The target was the UPF0102 protein DRR11_12605 from Gammaproteobacteria.

Target sequence: MAGNATRQLARRRGHKAELEALKYLKANGLTPVARNFRCRFGEVDHIMCDGNCLVFVEVRYRASSRFVSAAASVDRHKQRKLVQTAASFLSQHAEYRNHNVRFDVLAFDKAPDRQCELQWIKDAFRP

Starting nanobody, numbered sequentially along the chain: QVQLVESGGGLVQTGGSLRLSCAASGRTSSLHSMGWFRQAPGKEREFVSSIVLLLDFEFYANSVKGRFTISRDNAKNTVYLQMNSLKAEDTAVYYCAAGGYDGDGYDDDDDFDYWGQGTQVTVSS

Predicted starting complex, target first:
């Protein structure tokens, strides 16, 4: 039961982080395009427009990691899955085929004083 | 249906270079990615490099970064693997692979649906 309760808490915090990320992105002038887009390769949390740029946003939350920040946790395998997911979205939405494409990370980390800090890492990975 | 044909394998000395080609034919408009894997005798097949075709995003295994370059010819449905500074551990059969948008697998191992027959690369001292 402890493992199940811990998993539910982590999912709830992840969902809350996704909602806070959306609010933050909108407040910074991005317009929503889609949420939780899913395909055979994976899922992307938010797809936003920033002018002529389509932004694929991965939201990360680290509840207790003092040694590894959420921003540092997007490895090459996950990057590849996210890029494949973005390509799938574009294949289904011809209206965005001429947009520039960018991958951002919104990271929620706990500080030692128990405050949750937000980092927005624009253009977080490229080949 | 997509068919993949590799070419360009061969024997080369340590420190040398080789360029592999993979020509795709058939329903190539349905492809999202193409890439390269390799398998040495007695070892599991391992990822080398891939490219997401719509976005031109390139990925490399750590063991080949800085030495290998994937590229493509948009007009010819062909991808290339330029292999420089070759080492003995690069000796393997190299397979071209391609993945389509229309698969229904959600497993990480199901990214590539189509495979070539392989081309031998041998690096000698």
């Amino acid at each position: 039961m402890a493992g199940n309760a811990t998993r539910q808490l982590a999912r709830r915090r992840g969902h809350k982080a996704e909602l806070e990320a959306l609010k933050y992105l909108k407040a910074n002038g991005l317009t929503p395009v889609a949420r939780n887009f899913r395909c055979r390769f994976g899922e992307v949390d938010h797809i936003m427009c920033d002018g002529n740029c389509l932004v694929f946003v991965e939201v990360r939350y680290r509840a207790s990691s003092r040694f590894v920040s959420a921003a540092a946790s997007v490895d090459r395998h996950k990057q590849r899955k996210l890029v494949q997911t973005a390509a799938s979205f574009l294949s289904q939405h011809a209206e965005y085929r001429n947009h520039n494409v960018r991958f951002d990370v919104l990271a929620f980390d706990k500080a030692p004083d128990r405050q949750c800090e937000l980092q927005w890492i624009k253009d977080a990975f490229r080949p | 249906q997509v068919q993949l044909v590799e070419s360009g394998g061969g024997l080369v000395q340590t420190g040398g270079s080789l360029r592999l080609s993979c020509a795709a034919s058939g329903r190539t408009s349905s492809l999202h990615s193409m890439g390269w894997f390799r398998q040495a005798p007695g070892k599991e097949r391992e990822f080398v490099s891939s490219i997401v075709l719509l976005l031109d995003f390139e990925f490399y295994a750590n063991s080949v970064k800085g030495r290998f370059t994937i590229s493509r010819d948009n007009a010819k449905n062909t991808v290339y693997l330029q292999m420089n500074s070759l080492k003995a551990e690069d000796t393997a059969v190299y397979y071209c692979a391609a993945g389509g948008y229309d698969g229904d697998g959600y497993d990480d191992d199901d990214d590539f649906d189509y495979w070539g027959q392989g081309t031998q690369v041998t690096v000698s001292s």

All structures and binding outcomes here were predicted by computation, and none was measured.

The first candidate changed Gly99 to Ile in the binder's CDR3, where the glycine had made no steady contact with the target. Placed in the parent sequence, the mutation appeared favorable to predicted binding. Ile99 packed against target Phe41, while binder Leu55 lost contact with target Ala86, and binder Asp108 with target His77. Adding a hydrophobic side chain beside an aromatic ring probably outweighed those losses. Ile99 was carried forward.

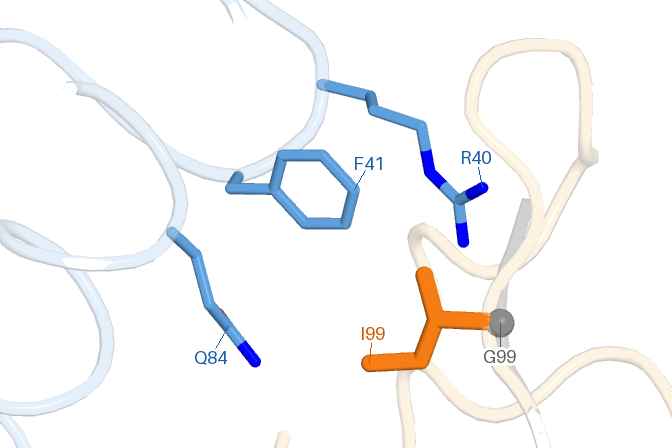
Gly99 to Ile near target Arg40, Phe41 and Gln84, with the old residue in gray, the new side chain in orange and target residues in blue. These views use one predicted model apiece and draw its polar contacts as dashes; the text goes by what most predictions agree on, which may be fewer bonds.

Asp109 to Glu lengthened an acidic CDR3 side chain that had only grazed target His77 and Arg80. Engineered into the parent sequence, the mutation preserved predicted binding. Glu109 merely brushed Arg80, so the extra reach apparently bought no firm charge pairing. Asp109 was kept.

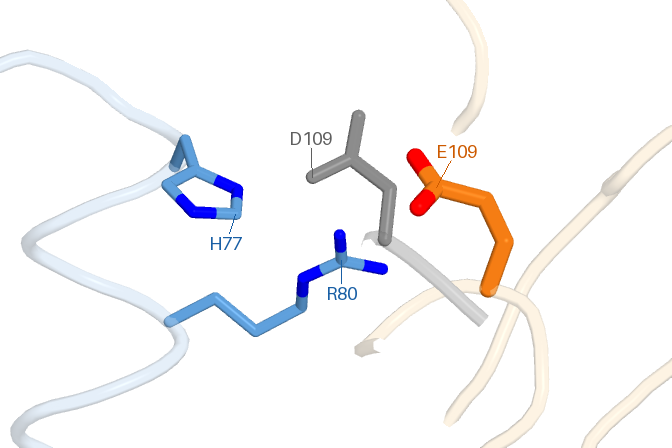
Asp109 to Glu, with target His77 and Arg80.

In CDR2, Phe57 to Trp enlarged a ring that lay against target Val83, Phe103, Phe125, Arg126 and Pro127. With Trp57 in place, predicted binding rose. The tryptophan touched the same residues, and its broader ring probably covered this largely hydrophobic patch more fully. Elsewhere, binder Leu54 gained contact with target Ser91, binder Phe59 lost target Gln79, and framework Lys65 came near the like-charged target Arg76. Trp57 joined the parent sequence.

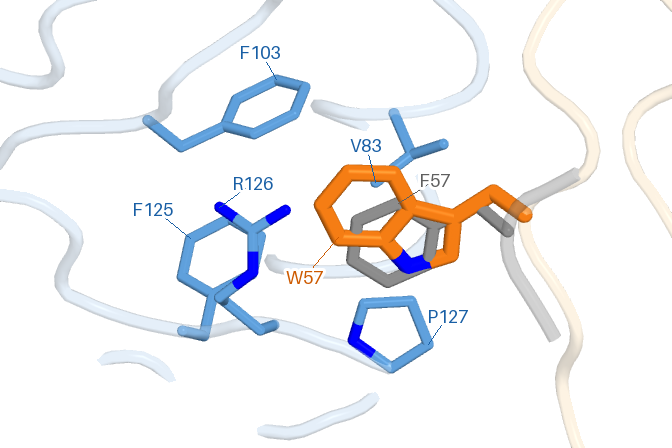
Phe57 to Trp, with target Val83, Phe103, Phe125, Arg126 and Pro127.

Gly100 to Ala added a methyl group to a CDR3 residue whose backbone hydrogen-bonded to target Arg40. The modelled complex with this variant bound far less tightly than the parent's. The hydrogen bond survived, so the local contacts did not explain the drop. In CDR2, however, Val52, Leu54 and Trp57 lost contact with target Val83, Ala87 and Phe125 respectively, while Trp57 gained target Val101 and Phe59 gained target Pro127. This suggested that the binder had shifted on the target. Gly100 stayed.

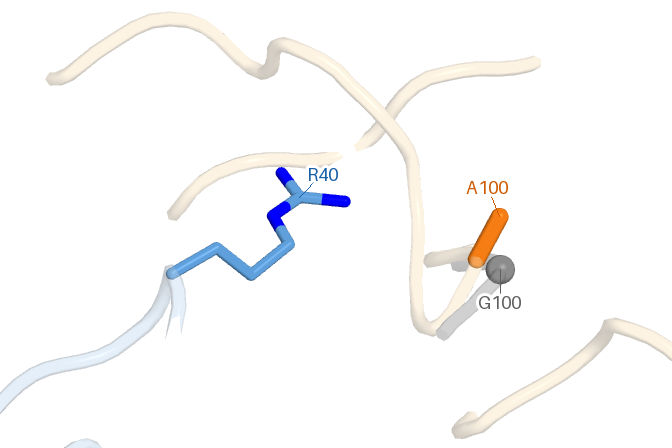
Gly100 to Ala, with target Arg40.

The next candidate changed Phe59 to Gln in CDR2, where the ring had rested on target Arg80 and Val83. In the parent sequence, this mutation seemed unfavorable to predicted binding. Gln59 made only glancing contact with target Arg76, Arg80 and Pro127. A flexible polar side chain was probably a poor substitute for a flat ring against valine and the aliphatic stem of arginine. Phe59 was retained.

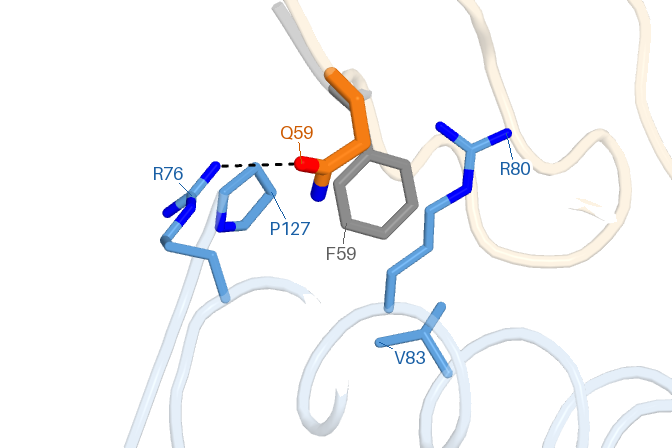
Phe59 to Gln, with target Arg76, Arg80, Val83 and Pro127.

Leu55 to Ile moved the branch point of a CDR2 side chain that contacted target Ala87. Introduced into the parent sequence, the mutation left predicted binding about the same. Ile55 lightly touched target Val83 and Leu90, and binder Val52 and Leu54 lost their contacts with target Val83 and Ala87. Matching size and hydrophobicity may have been enough despite the looser packing. Leu55 remained.

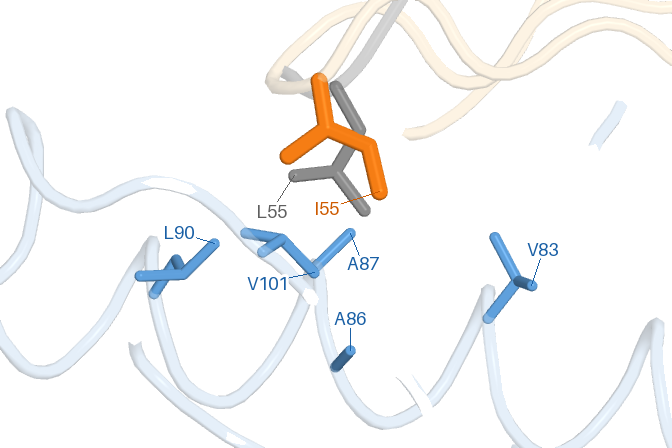
Leu55 to Ile, with target Val83, Ala86, Ala87, Leu90 and Val101.

In CDR1, His32 to Tyr replaced a residue that sat against target Phe41, Gln84 and Ala87 and hydrogen-bonded to the Gln84 backbone. With Tyr32 in place, predicted binding fell sharply. The variant could not be positioned reliably on the target, so no new contacts could be assigned. The larger ring may not have fitted between the target's Phe41 loop and its helix. The mutation was dropped.

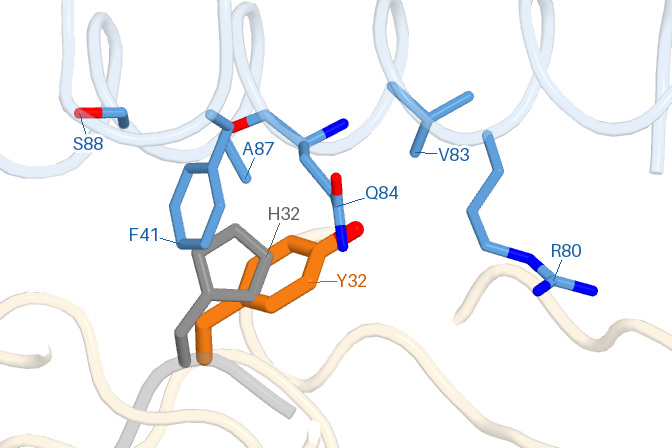
His32 to Tyr, with target Phe41, Arg80, Val83, Gln84, Ala87 and Ser88.

Gly100 to Lys put a long, positive side chain on the CDR3 residue whose backbone bonded to target Arg40. This variant was predicted to bind far less tightly than the parent sequence. The backbone bond persisted, and CDR2 lost the same contacts with target Val83, Ala87 and Phe125 as it had with Ala100. Repulsion from Arg40 may have contributed, but could not account for the similar result with neutral alanine. Gly100 was again kept.

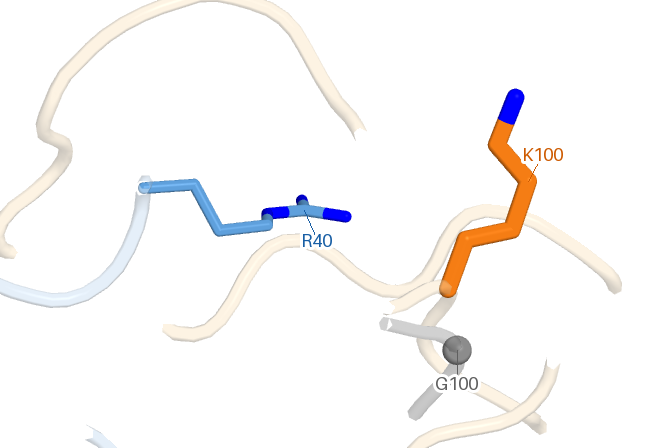
Gly100 to Lys, with target Arg40.

Leu55 to Val shortened the CDR2 side chain that lay on target Ala87. The mutation appeared strongly unfavorable to predicted binding in the parent sequence. No dependable binding arrangement emerged, leaving the cause uncertain. Since isoleucine, which branches at the same carbon, had been tolerated, lost reach or hydrophobic bulk was a likelier cause than branching. Valine was not adopted.

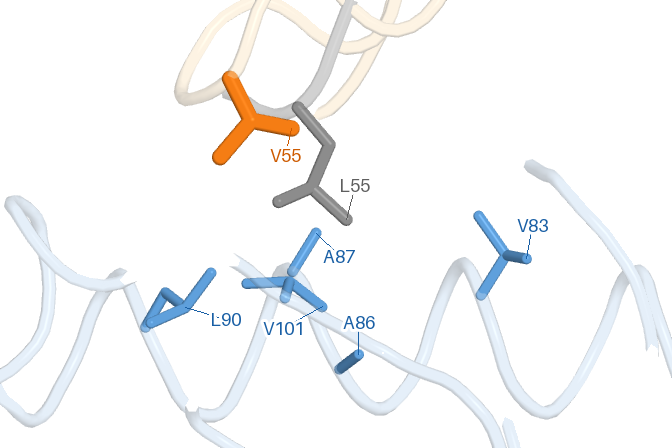
Leu55 to Val, with target Val83, Ala86, Ala87, Leu90 and Val101.

Another candidate changed His32 to Asn, at the CDR1 position touching target Phe41, Gln84 and Ala87 and bonding to the Gln84 backbone. Engineered into the parent sequence, the mutation tightened predicted binding. Asn32 gave up Ala87 but kept the other contacts and the hydrogen bond. Binder Ser33 gained a hydrogen bond to target Gln84, binder Val52 packed against that same residue, and framework Phe47 reached target Arg80. Taken with the tyrosine result, this suggested a cramped site where a smaller polar residue let its neighbors settle closer. Asn32 was carried forward.

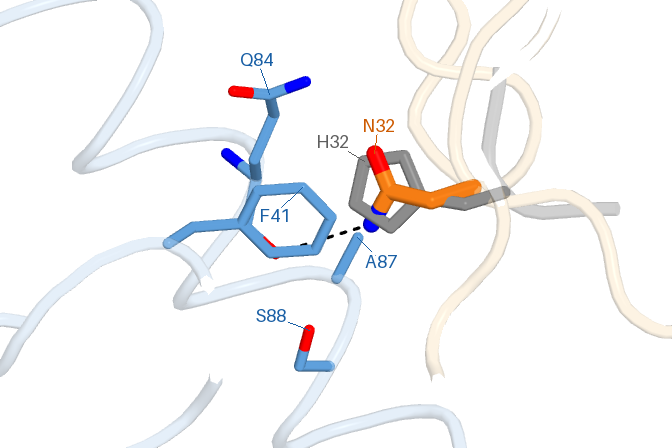
His32 to Asn, with target Phe41, Gln84, Ala87 and Ser88.

Ile99 to Val trimmed a CDR3 side chain that by now touched both Arg40 and Phe41 of the target. With Val99 in place, predicted binding stayed level. Valine contacted only Phe41, and binder Tyr106 lost its own contact with that ring. A modest hydrophobic group against Phe41 was apparently sufficient. Ile99 stayed in the parent sequence.

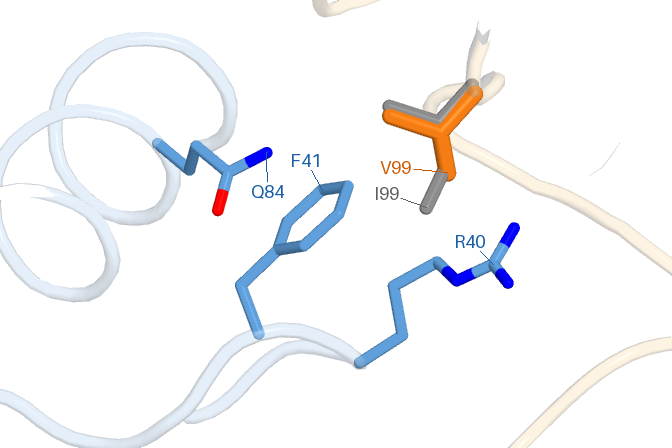
Ile99 to Val, with target Arg40, Phe41 and Gln84.

Gly103 to Arg added a positive charge at a CDR3 position that had only skimmed target Arg40. The modelled complex was about as tight as the parent's. Arg103 found no lasting contact and probably faced solvent. Binder Asp110 gained a salt bridge with target Arg80, whereas Asp104 lost its backbone bond to target Arg40 and Tyr106 lost its contacts with target Phe41 and Lys81. The mutation was not kept.

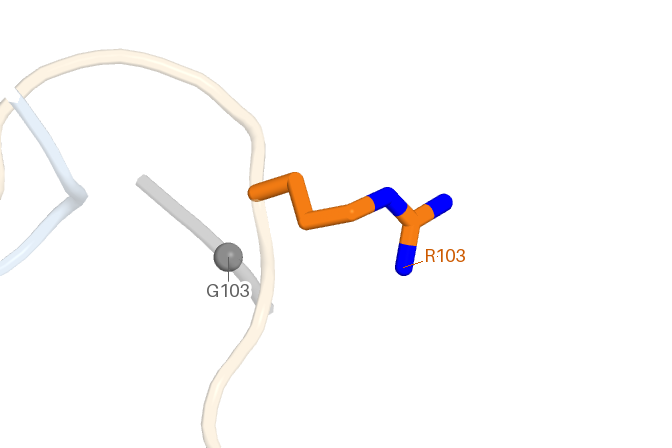
Gly103 to Arg, with the old binder laid onto the new pose and no target residue close enough to be drawn.

Gly103 to Gln placed a neutral polar side chain at the same position on the fringe of target Arg40. In the parent sequence, it seemed inconsequential for predicted binding. Gln103 likewise only skimmed Arg40. Binder Asp107 formed a salt bridge and a backbone bond with that arginine, while Asp102 and Asp104 lost their backbone bonds to it. This stretch of CDR3 appeared able to trade one set of polar contacts for another. Gly103 remained.

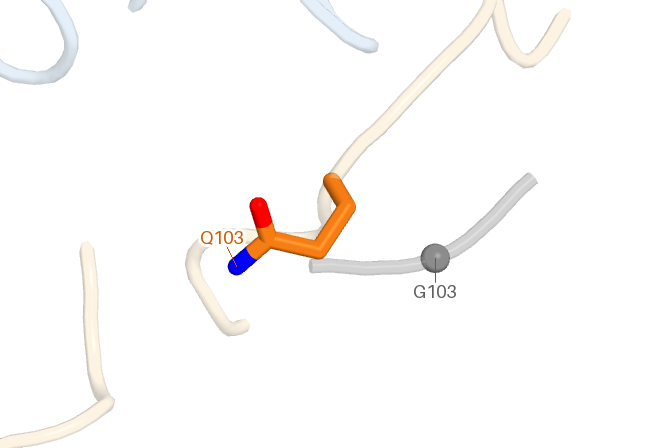
Gly103 to Gln, with the old binder overlaid on the new pose and no target residue near enough to show.

Tyr106 to Trp enlarged a CDR3 ring that lay against target Phe41 and Gln84, at a residue whose backbone bonded to target Lys81. The mutation preserved the parent sequence's predicted binding. Trp106 kept only a faint contact with Lys81, which suggested that the tyrosine's contacts had contributed little. Tyr106 was retained.

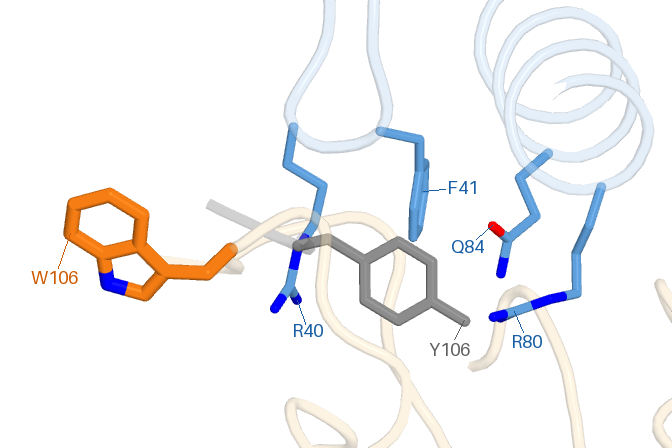
Tyr106 to Trp, with target Arg40, Phe41, Arg80 and Gln84.

Asp109 to Glu was tried again in the updated parent sequence, where the CDR3 aspartate now packed against target Arg80 and formed a salt bridge with it. With Glu109 in place, predicted binding held steady. The glutamate lay against target His77 instead, and binder Asp104 and Tyr106 lost their backbone bonds to target Arg40 and Lys81. The exposed salt bridge was apparently dispensable. Asp109 stayed.

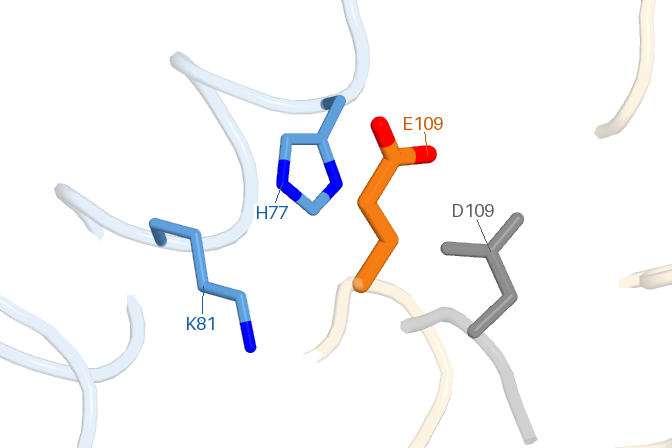
Asp109 to Glu, with the old binder laid onto the new pose and target His77 and Lys81 shown.

Gly100 to Glu brought a negative charge to the CDR3 residue whose backbone bonded to target Arg40. This variant was predicted to bind about as tightly as the parent sequence. The bond remained, and only the backbone bond from binder Tyr106 to target Lys81 was lost. The position therefore did not strictly require glycine. An acid may have suited the nearby arginine, although no salt bridge appeared. Alternatively, Asn32, absent when alanine and lysine were tried, may have steadied the interface. Gly100 was kept.

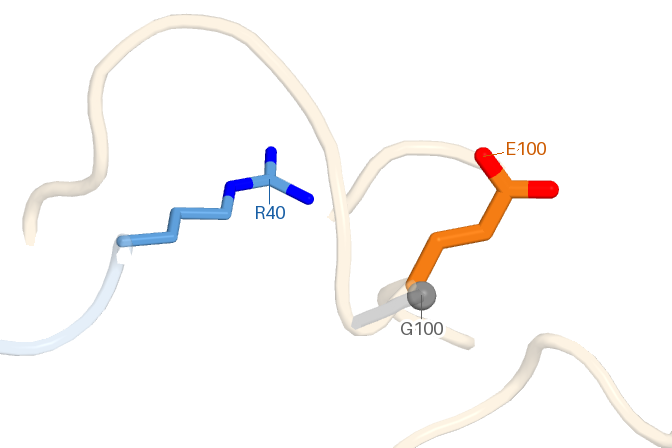
Gly100 to Glu, with target Arg40.

The best design overall combined His32 to Asn, Phe57 to Trp and Gly99 to Ile. It had a confidently modelled interface and was predicted to bind far better than the starting nanobody.

Final sequence: QVQLVESGGGLVQTGGSLRLSCAASGRTSSLNSMGWFRQAPGKEREFVSSIVLLLDWEFYANSVKGRFTISRDNAKNTVYLQMNSLKAEDTAVYYCAAIGYDGDGYDDDDDFDYWGQGTQVTVSS

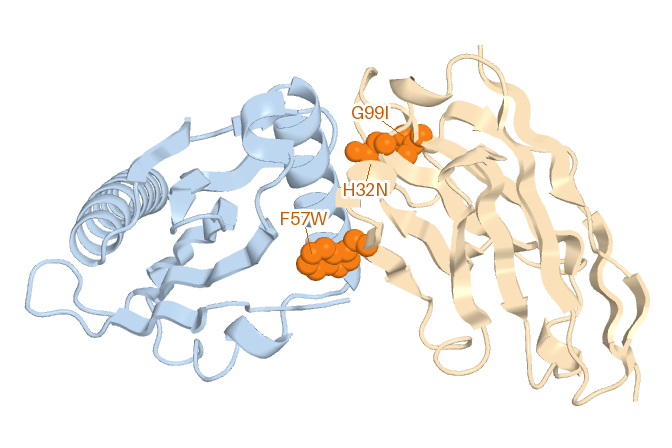
The whole final complex, with the target in pale blue, the binder in pale orange and side chains that differ from the start as orange spheres.

For this target, the predictions favored hydrophobic coverage of the helix face around Val83 and Ala87 and the adjoining Phe103, Phe125 and Pro127 patch. On the binder, that meant tryptophan at 57, an aromatic ring at 59 and a leucine-sized side chain at 55. Target Phe41 was best met by isoleucine or valine at binder position 99, and target Gln84 by a compact hydrogen-bonding residue such as Asn32. Glycine at 100 was the safest choice beside target Arg40, with glutamate tolerated in the final background. The acidic CDR3 complemented target Arg40 and Arg80, but the mutations tried at 103, 106 and 109 made little predicted difference. The predictions argued against tyrosine at 32, valine at 55, glutamine at 59, and alanine or lysine at 100.